Engineer: The target is an aryl-sulfate sulfotransferase from Hyphomicrobiales, possibly just one domain of it: MTSALKKRSAIIGGQKSSVSLEDDFWNAFVEIADARQMTLSDLLTAIDDKRRNGNLSSAVRVFVLQEVLAGRLGPKPAEPPPRRYRRVSASLDL

The starting nanobody, numbered sequentially, is: DVQLQASGGGSVQAGGSLRLSCVASQNISDLIILGWYRQVPGSQRERVALIYDTYISYAGSVEGRFTISRDNAKNSIYLQMNNLKPEDSAVYYCRATDNRIYWGQGTQVTVSS

Analyst: All structures and outcomes here come from a structural model, so they are plausible but untested predictions.

Engineer: What does Y52→F do in the binder's CDR2?

Analyst: Predicted affinity decreases sharply. Y52 hydrogen-bonds to target W26 and lies against W26 and V30. Phenylalanine keeps the ring but lacks the hydroxyl, and the model cannot place the mutant reliably, suggesting that the hydrogen bond matters in this design.

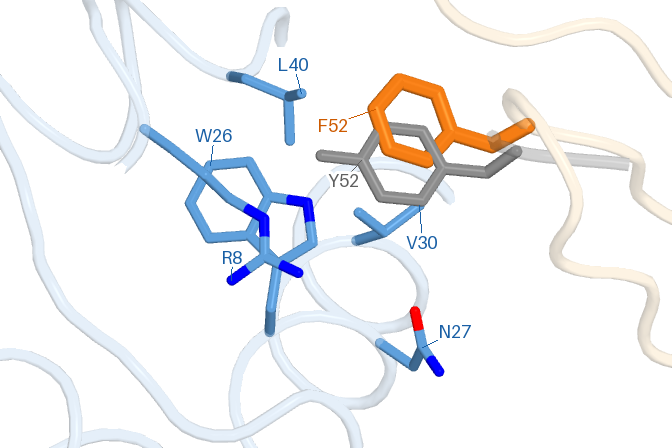
Y52→F near target W26 and V30, with the old side chain gray, the new one orange and target residues blue. Here and below, any dashes link polar atoms that lie close in one sampled model; the text counts only contacts that most of the models share.

Engineer: And L50→K, also in CDR2?

Analyst: It ranks far lower. L50 rests against target D34. Lysine might seem a good partner for that acid, but no convincing complex forms, perhaps because this spot needs a compact nonpolar side chain.

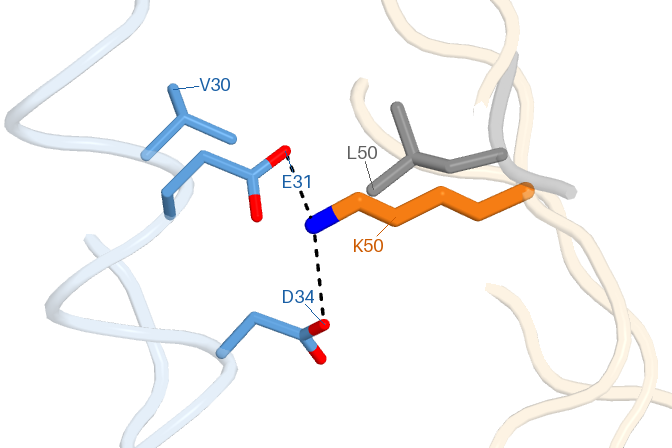
L50→K near target V30, E31 and D34.

Engineer: What about I32→K/S57→D, in CDR1 and CDR2?

Analyst: The pair is predicted to be very damaging. I32 only grazes target L40, while S57 hydrogen-bonds to target E31. Aspartate could repel that glutamate, but the mutant has no dependable pose, and neither change can be blamed alone.

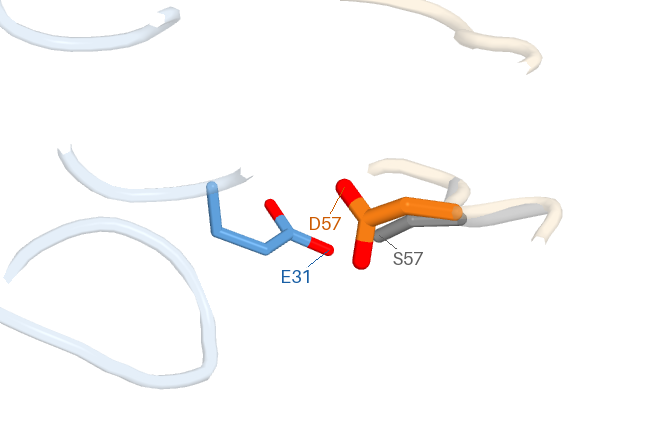
S57→D beside target E31, with the mutant overlaid on the earlier pose.

Engineer: How does Y55→F fare in CDR2?

Analyst: It is predicted to weaken binding. Y55 leans on target N27 and E31 and hydrogen-bonds to E31. The mutant's placement is uncertain, which suggests that a ring without its hydroxyl is a poorer match for this polar patch of helix.

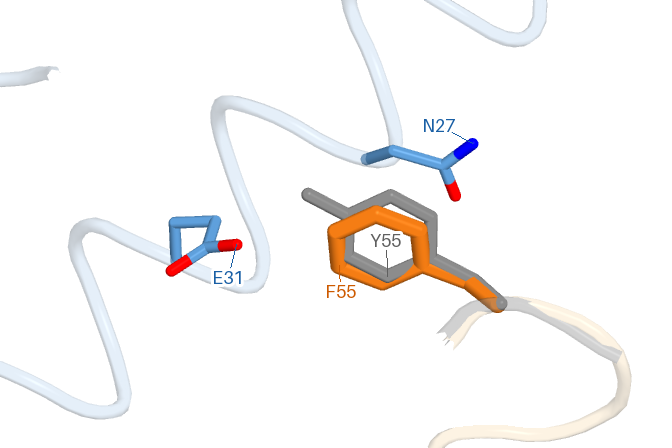
Y55→F beside target N27 and E31, with the mutant overlaid on the earlier pose.

Engineer: What happens with I33→T/N99→T, in CDR1 and CDR3?

Analyst: Predicted affinity increases, and this becomes the incumbent. I33 sat against target V30 and L40, whereas the smaller T33 only brushes L40. N99 hardly reached target T39, but T99 nestles against I11 and S41, plausibly helped by its methyl group.

The binder also shifts: Y52 gains target L40, I101 trades Q37 for T39, and R95 loses its hydrogen bond to the D34 backbone. The credit belongs to the pair.

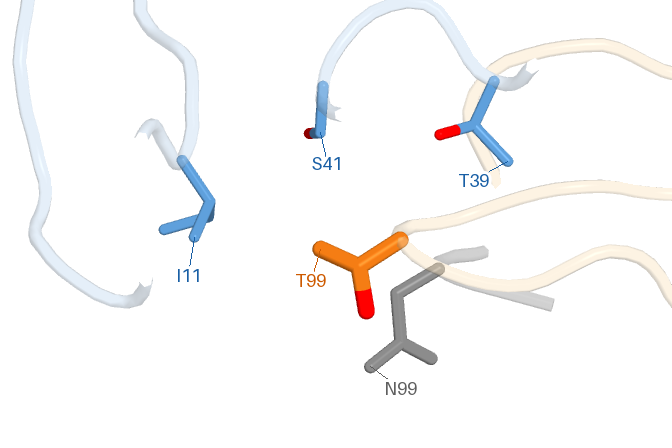
N99→T near target I11, T39 and S41.

Engineer: With both threonines in place, what does Y52→I do?

Analyst: It is much less likely to bind, by the model, which finds no settled arrangement. Y52 now covers target W26, V30 and L40. Isoleucine is hydrophobic too, but probably cannot span that patch as a flat ring does, and it offers W26 no hydrogen bond.

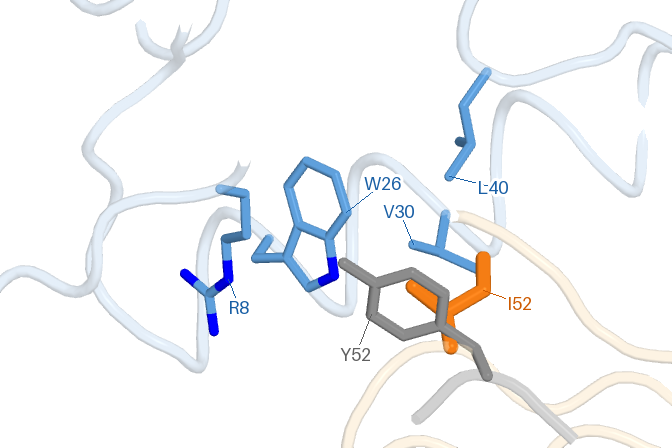
Y52→I near target W26, V30 and L40.

Engineer: And I32→D in CDR1?

Analyst: That is predicted to strengthen binding greatly, giving a new incumbent. Where I32 skimmed target L40, D32 sits against it. The binder repositions, and its L50 reaches target V30. Aspartate is no obvious partner for leucine, so the benefit may come from how the loop settles; the contacts alone don't explain its size.

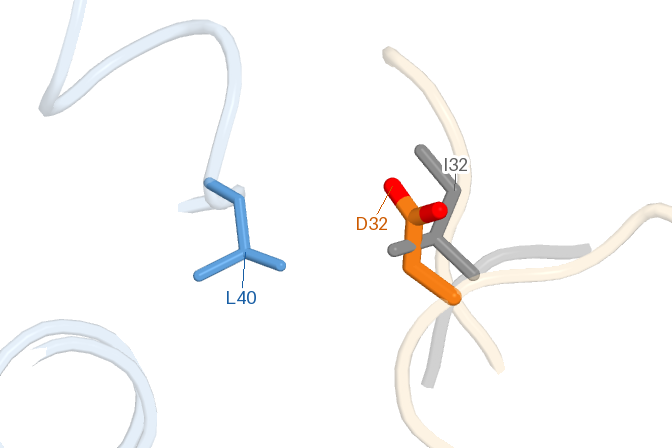
I32→D beside target L40.

Engineer: Carrying D32 forward, what about R95→G/T99→S in CDR3?

Analyst: Predicted affinity falls steeply, with no trustworthy pose. Glycine removes R95's salt bridge to target D34, and serine drops the methyl group from T99, which lay against target I11 and S41. Either loss could matter.

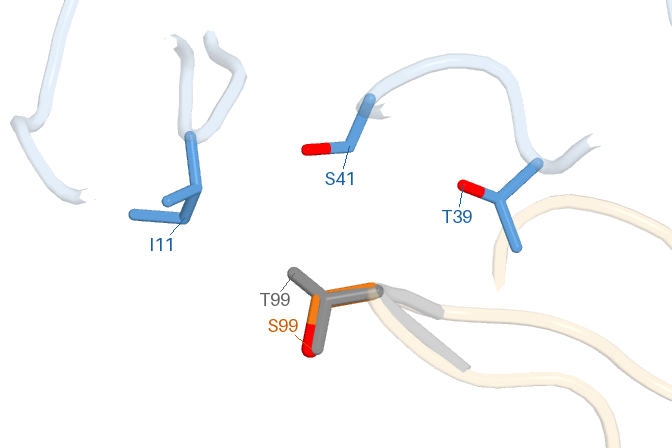
T99→S near target I11, T39 and S41, with the mutant overlaid on the earlier pose.

Engineer: How does S57→N compare?

Analyst: It ranks far below the incumbent. Asparagine keeps serine's hydrogen bond to target E31 and adds contact with it. However, the binder's framework R47 loses its salt bridge to E31, L50 leaves target V30, and T99 leaves target S41. The larger side chain seems to keep its own bond at the expense of others.

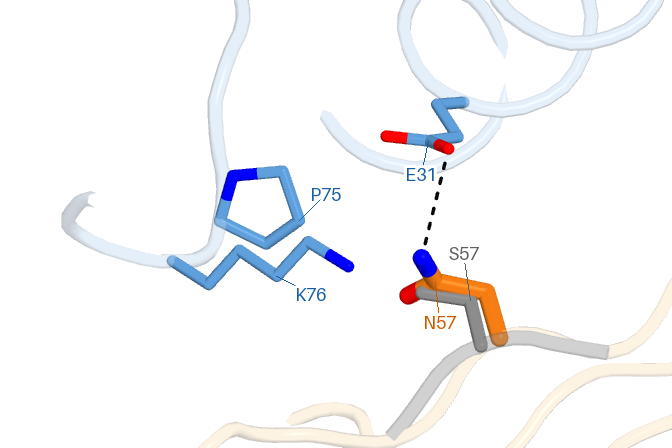
S57→N near target E31, P75 and K76.

Engineer: What does Y58→F/I101→F give, in CDR2 and CDR3?

Analyst: Binding is predicted to weaken. Position 58 has no lasting target contact with either residue. F101 spreads over target Q37, M38 and T39, where I101 met only T39, but L50 loses target V30. Broader contact at one spot need not improve the whole fit, though the two changes cannot be separated.

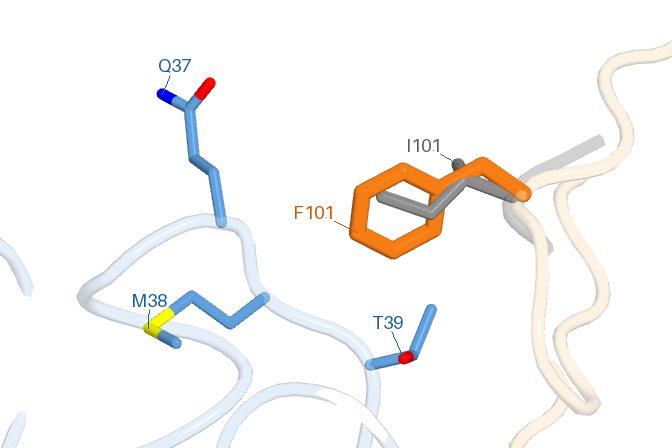
I101→F near target Q37, M38 and T39.

Engineer: And R100→K in CDR3?

Analyst: It is predicted to be tolerated, ranking about level, so the incumbent stays. Both residues are positive and only skim target T39. The pose moves, parting L50 from target V30 and T99 from S41, so those contacts are apparently not essential.

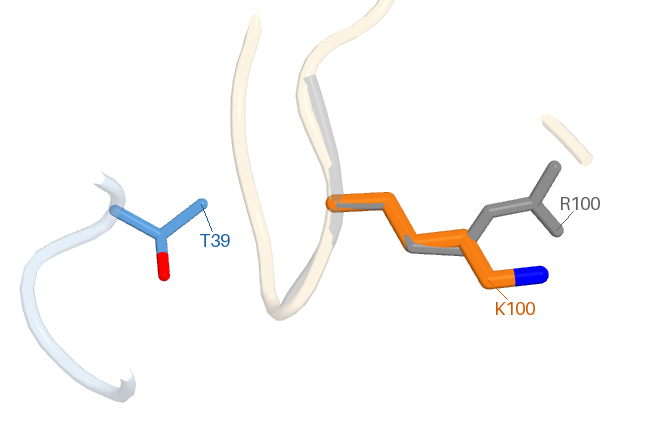
R100→K beside target T39, with the old binder overlaid on the new pose.

Engineer: What about Y52→W?

Analyst: The model rates it far less likely to bind and cannot settle its position. Tryptophan is aromatic, but its double ring may be too bulky for the place tyrosine occupies against target W26, V30 and L40.

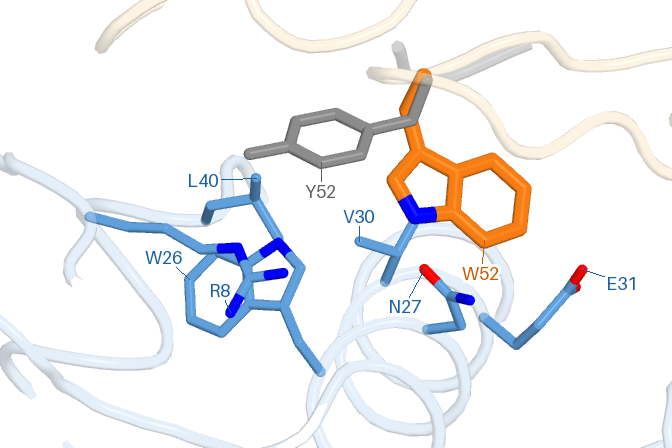
Y52→W near target W26, V30 and L40, with the mutant overlaid on the earlier pose.

Engineer: And S57→Y?

Analyst: It is predicted to be severely damaging, and no reliable complex emerges. Tyrosine has a hydroxyl, like the serine that bonds to target E31, but carries it on a large ring. As with asparagine, space is probably the problem.

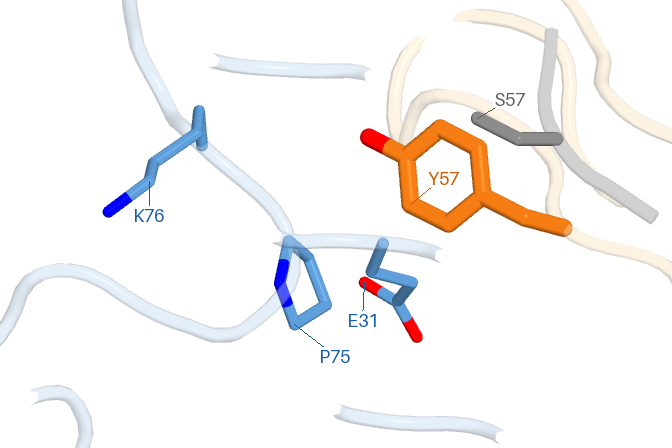
S57→Y near target E31, P75 and K76.

Engineer: How does T33→D/Y52→P fare?

Analyst: It ranks much lower, with its placement unresolved. Aspartate brings charge to where T33 brushes the nonpolar target residues V30 and L40. Proline removes Y52's aromatic contacts and its bond to target W26, and constrains the backbone. Both are plausible causes.

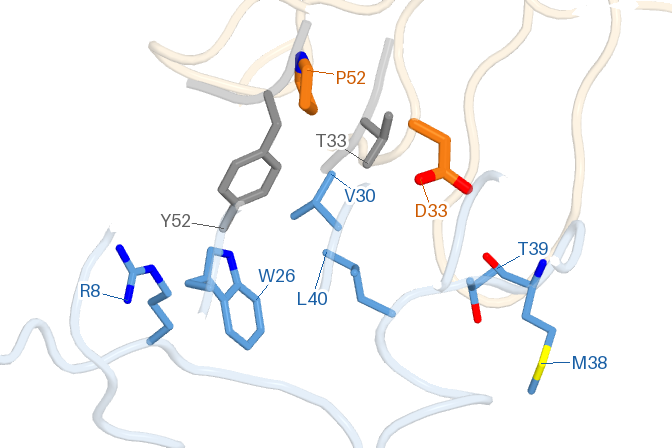
T33→D/Y52→P near target W26, V30 and L40, with the mutant overlaid on the earlier pose.

Engineer: What does T99→H/R100→Q do?

Analyst: Predicted affinity decreases greatly, and the model finds no firm pose. Histidine may be too large for T99's place against target I11 and S41, while glutamine removes a positive charge near target T39. Their shares are unknown.

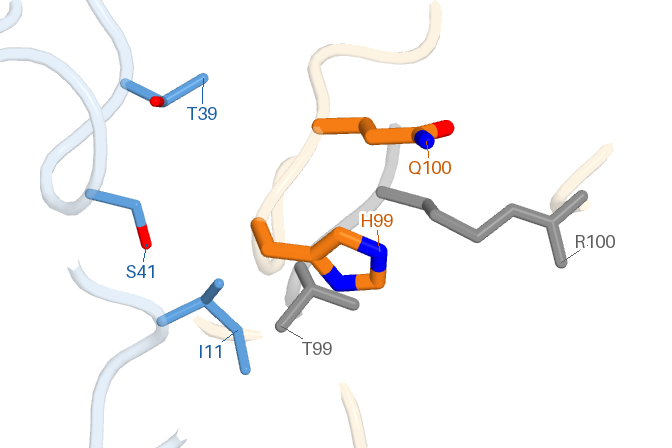
T99→H/R100→Q near target I11, T39 and S41.

Engineer: And S57→T/Y58→R?

Analyst: This mutant is far less likely to bind, by the model, and lacks a credible pose. Threonine retains a hydroxyl that could bond to target E31, but its branch may crowd the site. Y58 had no consistent target contact, yet arginine there could also contribute.

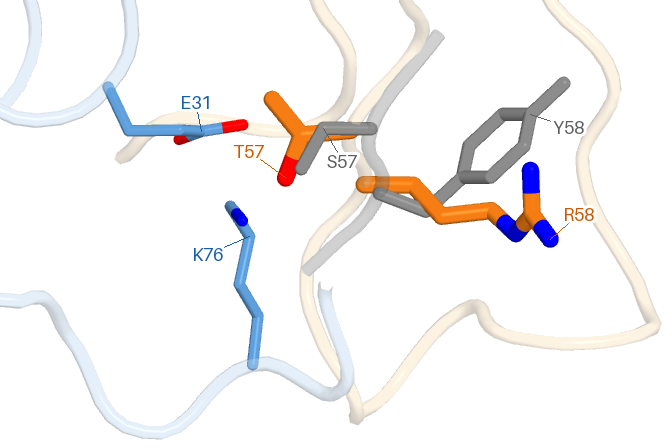
S57→T/Y58→R near target E31 and K76, with the mutant overlaid on the earlier pose.

Engineer: What about I28→L/Y52→F/R100→K, across all three CDRs?

Analyst: The combination is predicted to be advantageous and becomes the incumbent. CDR1 position 28 makes no regular target contact before or after, and K100 grazes target T39 as arginine did. F52 gives up the hydrogen bond to target W26, stays against W26, V30 and L40, and adds R8. Next door, the binder's D53 gains a salt bridge to R8, which may compensate.

Y52→F alone ranked far lower in the starting design, so its effect seems to depend on the surrounding sequence. None of the three changes can claim the gain individually.

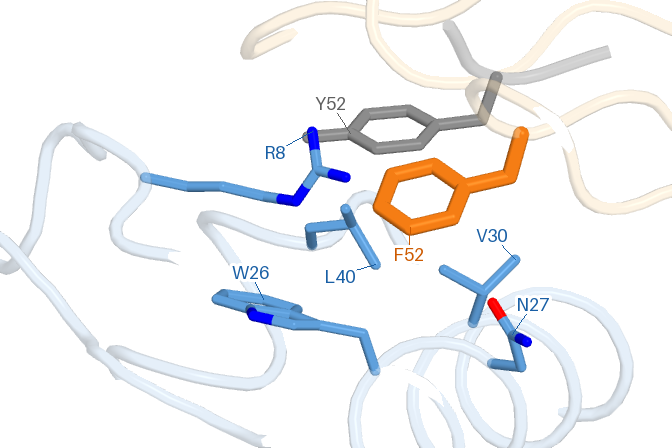
Y52→F near target R8, W26, V30 and L40.

Engineer: Which design is best overall?

Analyst: That one, carrying I28→L/I32→D/I33→T/Y52→F/N99→T/R100→K. It ranks far higher than the start, and its interface is predicted with confidence: DVQLQASGGGSVQAGGSLRLSCVASQNLSDLDTLGWYRQVPGSQRERVALIFDTYISYAGSVEGRFTISRDNAKNSIYLQMNNLKPEDSAVYYCRATDTKIYWGQGTQVTVSS

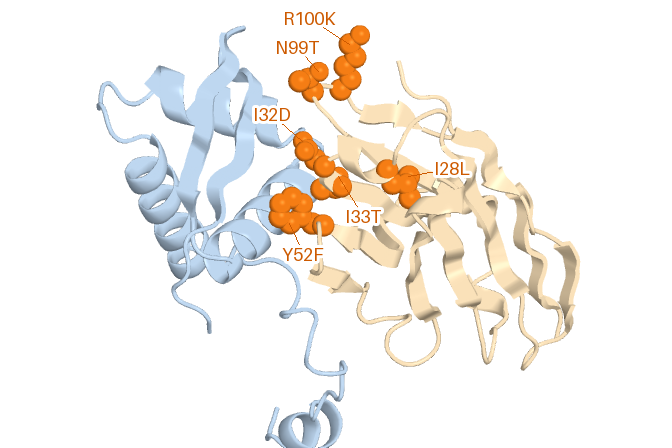
The whole final complex, with the target pale blue, the binder pale orange and side chains that differ from the start as orange spheres.

Engineer: So what does this target want from a binder?

Analyst: The predictions favor positive charges and hydroxyls facing its acidic helix. Target E31 takes a salt bridge from binder R47 and hydrogen bonds from Y55 and S57. Target D34 pairs with R47 and R95 and takes a hydrogen bond from framework Y37. The target's basic K6 and R8 are met by the binder's acidic D53.

For the hydrophobic patch of target W26, V30 and L40, they favor a single aromatic ring at binder position 52, tyrosine or phenylalanine depending on context, with L50 against V30. Binder D32 sits well beside target L40, T99 against I11, and I101 against T39, while position 100 accepts arginine or lysine.

They argue against anything larger than serine at binder position 57, lysine at 50, isoleucine or tryptophan at 52, and losing the hydroxyl of Y55. Replacing R95 or T99 also looks risky, though that evidence comes only from paired changes.